# A nanobody interface with a VapC family toxin

The target is a VapC family toxin from a type II toxin-antitoxin system of Gemmatimonadota.

Target sequence: MRLLLDTPVALWWDEGAPLAQPAVDAIVGADQVFVSAVSAWELEAKAAAGRVRSKRTLADVIRDGGFEELPLTVAHCRQLASLPRQHRDPFDRLLIAQAMAEDLMLVTRNAVLSAYRVRTVWA

Starting nanobody sequence: QVQLVQSGGGLVQAGGSLRLSCAASVRIDRLAAMGWYRQAPGKQRELVADISYNGSTNYADSGKGRFTISRDNAKNTVYLQMNRLKPEDTAVYYCHAKGPGRSGRDAWGQGTQVTVSS

Predicted starting complex, target first:
């Protein structure tokens, strides 16, 4: 199983915060666990708006969690055209597009994302 | 990076017991597995025992019934209790941790000598 963590799940994992047991099992047992460059963009945008104050970088989170970085590609951006316009958060839409383009299962606690044609694991 | 610090080991007479400890710099309940390997001079490093994140244990035949792996998640520490030691158990013992996912990174401890005299 190949997973993509959404931004808060990656942070919660790094902090040791509670996650649903099926999500913990999926992450630990997965063949690959990705964290997106889009999550780095999201965190930088939120920090600039004063909404995030974490002292750890996403690079720290990826390294310490044993995750793989998923870069954003042109192919991922082309996948956006296939998404319905139901959700307006650009970071979420890009993560969904990446998960679809790379055939990844998205680990999330956002129920709105399950409305898309992407497989999810409830965090 | 995951850091593993080992303690225990040393010289013991045959039939004796030793307990090895390995403390991790990260939560061990978020690692896929931790365990021990050993390497005798001139031999390949071989698995001794491991414990998965959910507590399932696996033992190599050479130590089965004599060795017990356990963990303390609050201390981020894994233990190997070795009983009824034999001279054949003489080796350098290495703590090992595997990160999440099957492509997760391996981490190794510094190694500790176990010497069993007859």
């Amino acid at each position: 199983m190949r997973l993509l963590l959404d931004t808060p799940v990656a942070l919660w994992w790094d902090e040791g915060a509670p996650l649903a047991q099926p999500a913990v099992d999926a992450i630990v047992g997965a063949d690959q666990v990705f964290v997106s460059a889009v999550s780095a963009w999201e965190l930088e945008a939120k920090a600039a708006a004063g909404r995030v104050r974490s002292k750890r970088t996403l690079a720290d989170v990826i390294r310490d969690g044993g995750f793989e970085e998923l870069p954003l590609t042109v192919a991922h951006c082309r996948q956006l055209a296939s998404l319905p316009r139901q959700h307006r958060d650009p970071f979420d839409r890009l993560l969904i597009a990446q998960a679809m383009a790379e055939d990844l299962m998205l680990v999330t606690r956002n129920a709105v994302l399950s409305a898309y044609r992407v497989r999810t694991v409830w965090a | 990076q995951v850091q593993l610090v080992q303690s225990g080991g040393g010289l013991v007479q045959a039939g004796g017991s030793l307990r090895l400890s390995c403390a991790a710099s990260v939560r061990i309940d978020r690692l896929a597995a931790m365990g021990w390997y050993r390497q005798a001079p001139g031999k390949q490093r071989e698995l001794v025992a491991d414990i998965s994140y959910n507590g399932s244990t696996n033992y190599a035949d050479s130590g089965k019934g004599r060795f017990t792996i356990s963990r303390d998640n609050a201390k981020n520490t894994v233990y190997l209790q070795m009983n009824r030691l034999k001279p054949e158990d003489t080796a350098v013992y290495y703590c090992h941790a595997k990160g999440p996912g099957r492509s997760g990174r391996d981490a190794w401890g510094q190694g500790t000598q176990v010497t069993v005299s007859s």

The site combines hydrophobic side chains, acidic residues and exposed backbone. The binder's CDR1 meets target Trp13, Gly16 and Ala17, its CDR2 meets target Asp25 and Val28, and its CDR3 runs from target Ile27 and Gly65 to Asp31. Numbering is sequential along each chain and follows no antibody scheme.

All structures and binding outcomes here are computed, and none has been measured. Each trial changes the current lead, the best binder so far, and is compared with it.

## CDR3 and CDR1 around the site

Trial 1 puts tyrosine in place of Arg102, which forms a salt bridge with target Asp31 and backbone hydrogen bonds with Ala30 and Asp31. Judged against the starting design, the variant's predicted hold on the target is looser. No reliable pose emerges, but a neutral ring cannot supply the salt bridge, which may explain the loss.

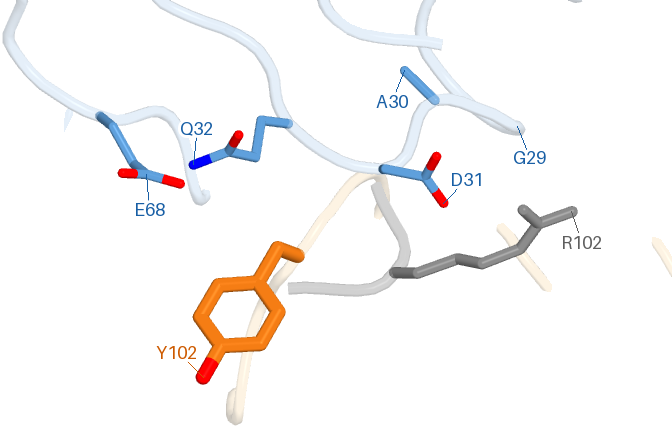
Tyrosine (orange) in place of binder Arg102 (gray), with target residues including Ala30, Asp31 and Gln32 in blue. Each close-up shows one of several predicted models, with close polar atoms joined by dashes; the text goes by what most predictions agree on, which may be fewer bonds.

Trial 2 puts arginine in place of Lys98, which has no consistent contact with the target. With this swap, the binder is predicted to bind much like the current lead, and Lys98 stays. The arginine keeps the charge and also finds no partner, while binder Arg27 loses its contact with target Gly16 at no evident cost.

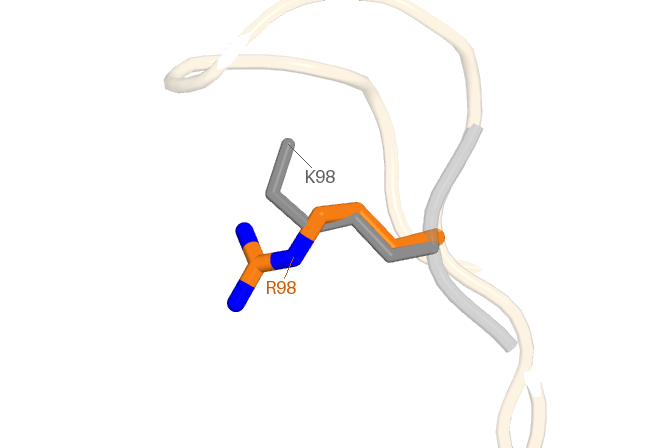
Arginine in place of binder Lys98, with no target residue near enough to draw.

Trial 3 puts tyrosine in place of Arg27, which rests against target Gly16. Predicted binding improves, and the variant becomes the current lead. Tyr27 lies against target Glu15 and Gly16 and hydrogen-bonds to the Glu15 backbone, while binder Pro100 gains contact with target Trp13. Glycine leaves the main chain exposed, and a flat ring probably covers it better than a flexible side chain does.

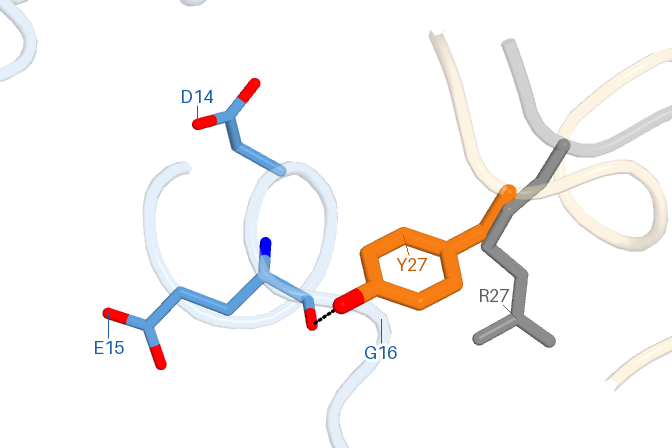
Tyrosine in place of binder Arg27, beside target Asp14, Glu15 and Gly16.

Trial 4 puts alanine in place of Arg105, which has no stable partner on the target. The computed verdict is an equivalent binder, and the change is not kept. Alanine makes no lasting contact either, suggesting that this side chain contributes little.

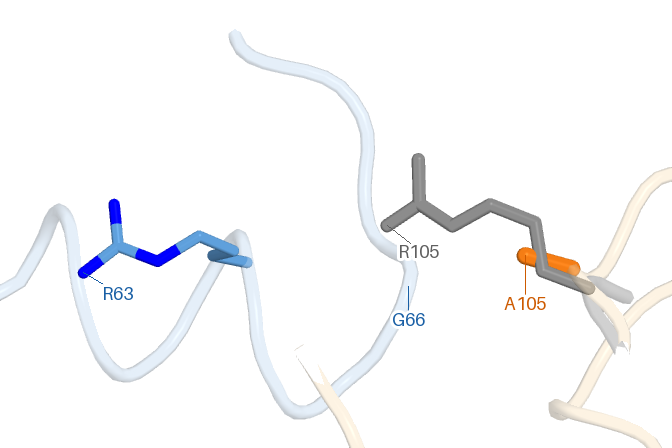
Alanine in place of binder Arg105, with target Arg63 and Gly66.

## CDR2 and CDR1 along the target helices

Trial 5 puts arginine in place of Tyr53, which covers target Val24, Asp25 and Val28 and hydrogen-bonds to Asp25. Predicted affinity falls sharply relative to the current lead. The variant cannot be placed with confidence. Although arginine could in principle pair with the aspartate, the two valines probably favor an aromatic ring.

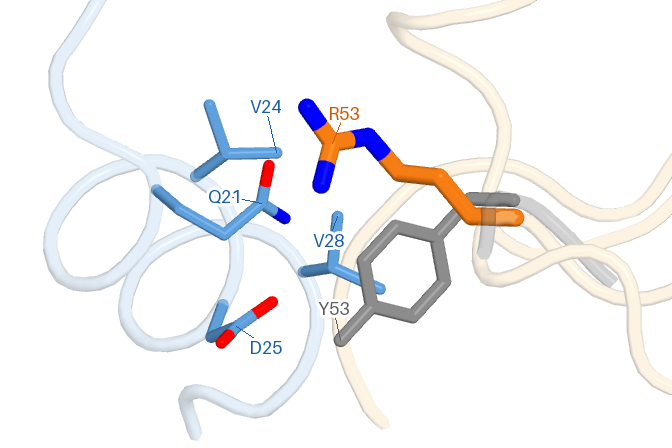
Arginine in place of binder Tyr53, laid onto the earlier design's pose, with target Gln21, Val24, Asp25 and Val28.

Trial 6 combines arginine in place of Tyr27, phenylalanine in place of Asp29 and proline in place of Gly101. Tyr27 contacts target Glu15 and Gly16, Asp29 grazes target Val24, and Gly101 shares a backbone hydrogen bond with target Val28. This sequence is predicted to bind far more loosely, and it yields no dependable pose. It undoes the gain of trial 3, and proline restricts the backbone and lacks an amide hydrogen, but each change's share of the loss is unknown.

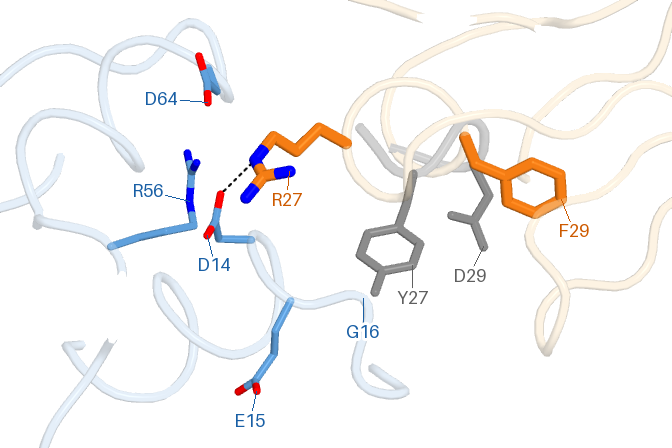
Arginine in place of binder Tyr27 and phenylalanine in place of binder Asp29, with target Asp14, Glu15, Gly16, Arg56 and Asp64.

Trial 7 puts glutamine in place of Arg30, which lies against target Trp13 and Gly16 and hydrogen-bonds to the backbone of Trp13 and Ala17. Against the current lead, the modelled hold is much looser. No binding arrangement is well defined. Glutamine is shorter and has fewer hydrogen-bond donors, so it may fail to bridge the two backbone sites.

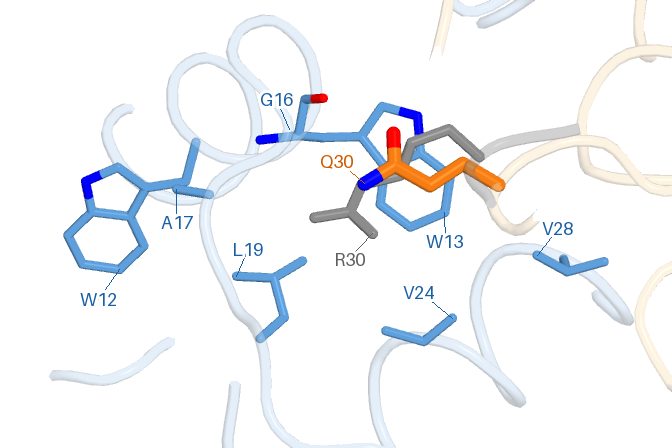
Glutamine in place of binder Arg30, among target residues including Trp12, Trp13, Gly16 and Ala17.

## The three loops and the target backbone

Trial 8 puts glutamine in place of Gly99, which makes no sustained contact with the target. The swap gives a stronger predicted binder, which becomes the current lead. Gln99 hydrogen-bonds to the backbone of target Arg63 and Asp64 and touches Gly66. Its amide apparently engages polar groups that glycine cannot reach.

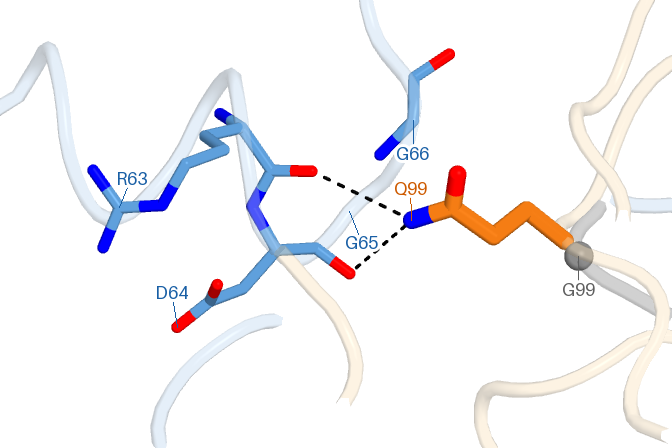
Glutamine in place of binder Gly99, beside target Arg63, Asp64, Gly65 and Gly66.

Trial 9 puts aspartate in place of Asn54, which has no regular target partner. Predicted binding remains comparable, and Asn54 stays. The aspartate is likewise unengaged, so its charge probably sits too far from the target to matter.

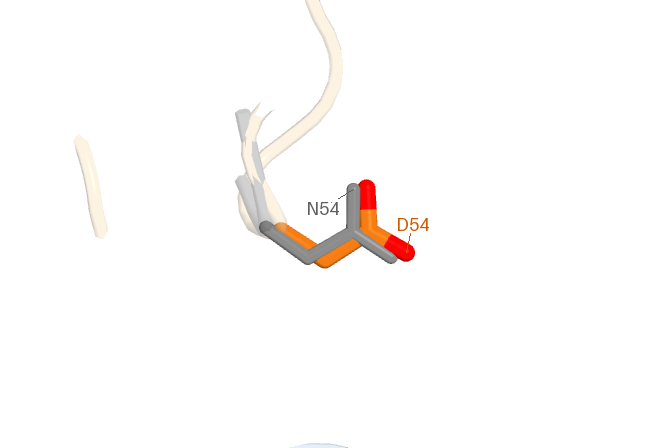
Aspartate in place of binder Asn54, with no target residue within drawing range.

Trial 10 puts serine in place of Tyr27, the ring that covers target Glu15 and Gly16. The computed verdict is a severely impaired binder. Serine makes no lasting contact, probably because it is too short and has no ring. Binder Val26, Tyr53 and Pro100 also lose some packing, and new contacts at binder Arg102 and Ser103 do not compensate.

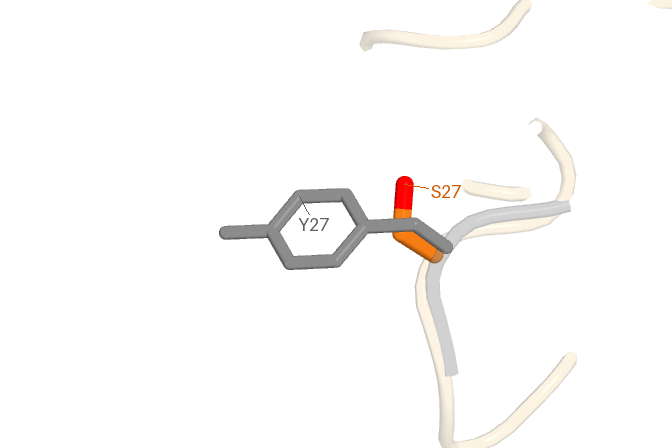
Serine in place of binder Tyr27, with the old binder laid onto the new pose and no target residue close enough to draw.

Trial 11 puts glutamate in place of Arg30, which bonds to the backbone of target Trp13 and Ala17. Predicted affinity falls steeply, and no trustworthy pose results. A carboxylate cannot donate hydrogen bonds to backbone carbonyls. Since neutral glutamine also fares badly, the likely cause is the loss of arginine's reach, donors and charge.

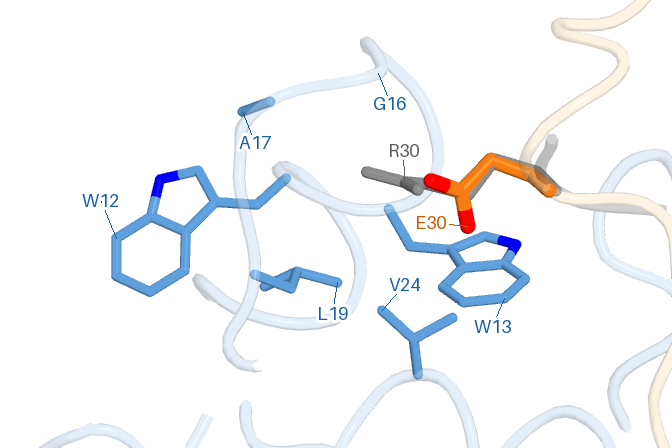
Glutamate in place of binder Arg30, laid onto the earlier design's pose, near target Trp12, Trp13, Gly16 and Ala17.

## The hydrophobic patch and its polar rim

Trial 12 puts tyrosine in place of Pro100, which sits among target Trp13, Ile27, Val28 and Gly65. The sequence is predicted to bind much more loosely. Tyr100 retains only the Trp13 and Val28 contacts, and binder Tyr53 loses target Val24 and Asp25, although binder Arg102 and Ser103 gain contacts. The ring may be too bulky for this patch and shift the binder.

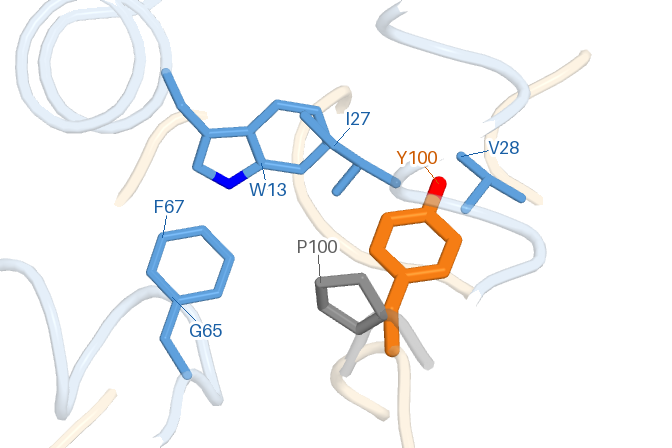
Tyrosine in place of binder Pro100, with target Trp13, Ile27, Val28, Gly65 and Phe67.

Trial 13 puts histidine in place of Val26, which leans on target Asp64. Compared with the current lead, the predicted hold is looser. His26 touches target Asp14 instead, with no hydrogen bond or salt bridge, which may be a poor exchange for the original contact.

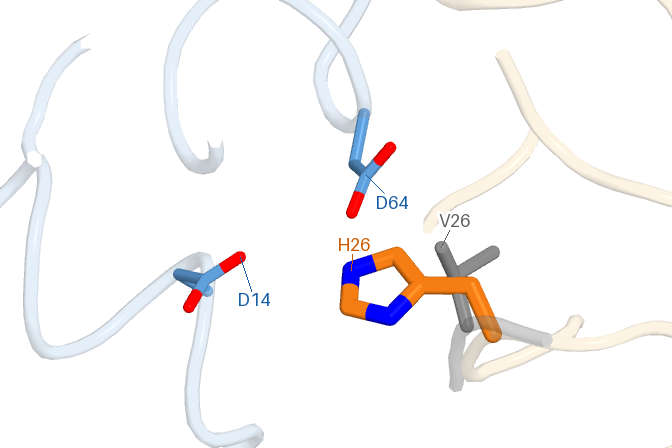
Histidine in place of binder Val26, with target Asp14 and Asp64.

Trial 14 again puts arginine in place of Tyr53, now in the binder carrying Gln99, where the tyrosine still contacts target Val24, Asp25 and Val28. The swap leaves a far weaker predicted binder. As in trial 5, the pose is unresolved, suggesting that the added CDR3 bonds cannot make up for the ring.

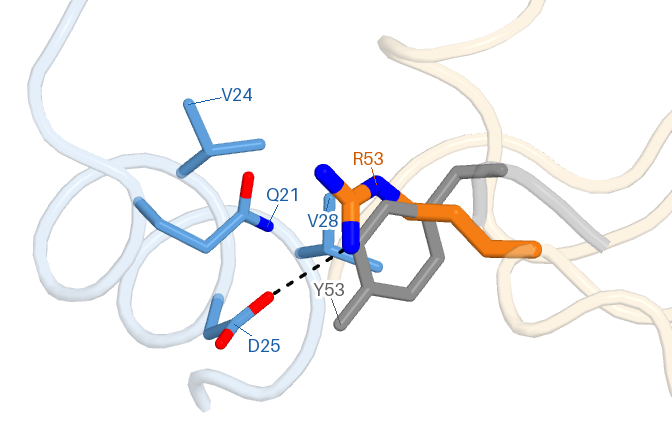
Arginine in place of binder Tyr53, beside target Gln21, Val24, Asp25 and Val28.

Trial 15 puts arginine in place of Gln99, which bonds to the backbone of target Arg63 and Asp64 and touches Gly66. Predicted binding deteriorates markedly. Arg99 keeps only the Arg63 bond, and binder Pro100 loses contact with target Gly65. A long, charged side chain probably fits this stretch of backbone less well than a neutral amide.

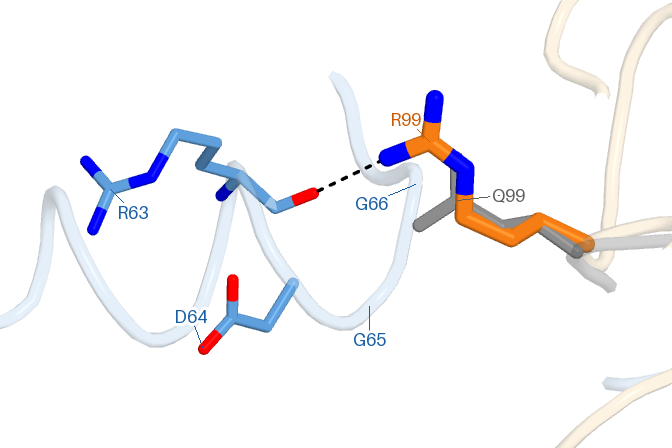
Arginine in place of binder Gln99, with target Arg63, Asp64, Gly65 and Gly66.

Trial 16 puts tyrosine in place of Val26, the neighbor of target Asp64. Predicted affinity stays level, and the change is not kept. Tyr26 contacts target Asp64 and Gly65 and hydrogen-bonds to Trp13, while binder Tyr27 and Arg30 gain bonds to the target backbone. Binder Pro100, however, loses target Ile27 and Gly65, so the gains and losses may cancel.

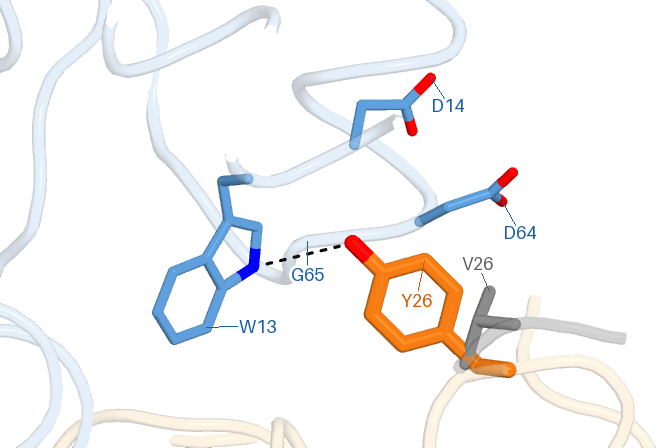
Tyrosine in place of binder Val26, with target Trp13, Asp14, Asp64 and Gly65.

Trial 17 combines arginine in place of Val26, asparagine in place of Gln99 and isoleucine in place of Pro100. On the target, the valine touches Asp64, the glutamine engages Arg63, Asp64 and Gly66, and the proline meets Trp13, Ile27, Val28 and Gly65. This sequence is predicted to bind more tightly and becomes the current lead.

Arg26 forms a salt bridge with target Asp14 and bonds to its backbone, despite lying near the like charge of target Arg56. Asn99 bonds to the backbone of target Asp64. Ile100 keeps target Ile27, Val28 and Gly65 and trades Trp13 for Phe67. Further along CDR3, backbone bonds to target Val28 and Ala30 give way to one with Asp31, and binder Ser103 bonds to target Glu68. The salt bridge and the branched hydrophobic side chain are plausible contributors, but none of the three changes is tested alone.

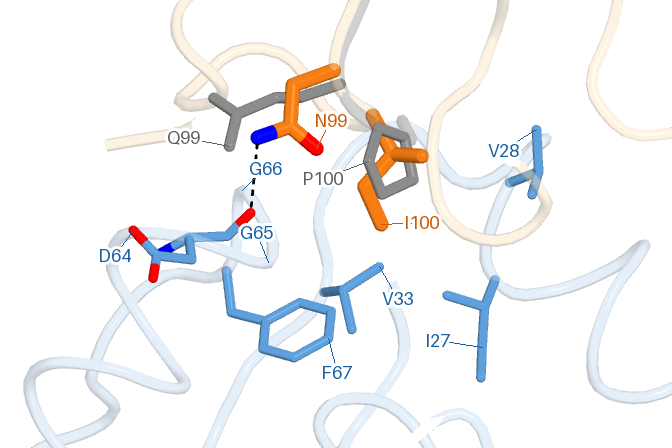
Isoleucine in place of binder Pro100 and asparagine in place of binder Gln99, with target residues including Ile27, Val28, Asp64, Gly65 and Phe67.

Trial 18 puts aspartate in place of Tyr27, which still covers target Glu15 and Gly16. The computed verdict is a greatly impaired binder, so Tyr27 stays. Asp27 only brushes target Gly16, binder Arg26 loses its salt bridge, and binder Tyr53 loses its bond to target Asp25. As with serine, the missing ring is a likely cause, perhaps compounded by repulsion from target Asp14 and Glu15.

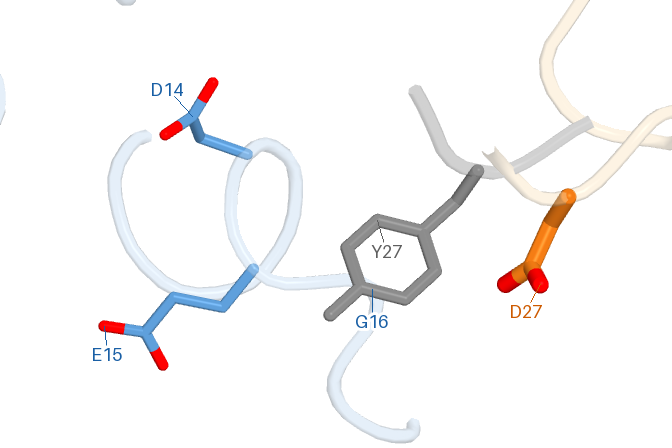
Aspartate in place of binder Tyr27, beside target Asp14, Glu15 and Gly16.

## The whole interface

The best design is that of trial 17, which differs from the start by Arg26, Tyr27, Asn99 and Ile100. Its interface is confidently modelled, and it is predicted to bind far better than the starting nanobody.

Final sequence: QVQLVQSGGGLVQAGGSLRLSCAASRYIDRLAAMGWYRQAPGKQRELVADISYNGSTNYADSGKGRFTISRDNAKNTVYLQMNRLKPEDTAVYYCHAKNIGRSGRDAWGQGTQVTVSS

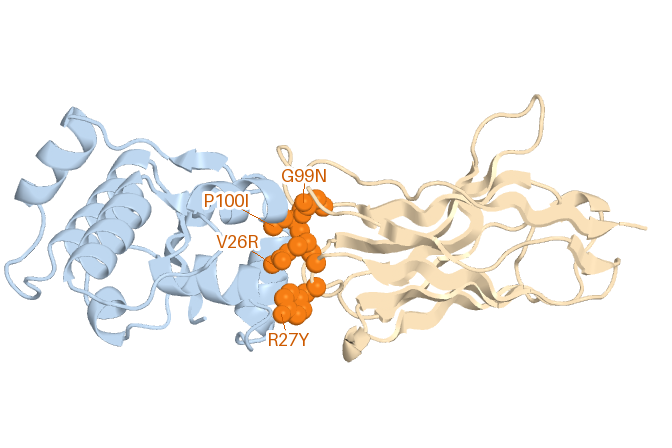
The final complex, with the target in pale blue, the binder in pale orange and the side chains that differ from the start as orange spheres.

The predictions favor three anchors on the binder: a tyrosine at 27 covering target Glu15 and Gly16, an arginine at 30 bonding to the backbone of target Trp13 and Ala17, and a tyrosine at 53 lying on target Val24, Asp25 and Val28. In CDR3, they favor a neutral amide at 99 that reaches the backbone around target Asp64, and arginine over tyrosine at 102, beside target Asp31. An aliphatic side chain at 100 appears to suit the patch around target Ile27 and Val28, although isoleucine there, arginine at 26 and asparagine at 99 are supported only as a set.

The predictions disfavor small or acidic residues at binder position 27, glutamine or glutamate at 30, arginine at 53 or 99, tyrosine at 100 and histidine at 26. The changes tried at 54, 98 and 105, which have no stable target partner, make little difference. Despite the site's many acidic residues, added positive charge is no general route to better predicted binding. The favored side chains fit the local surface and often hydrogen-bond to its exposed backbone.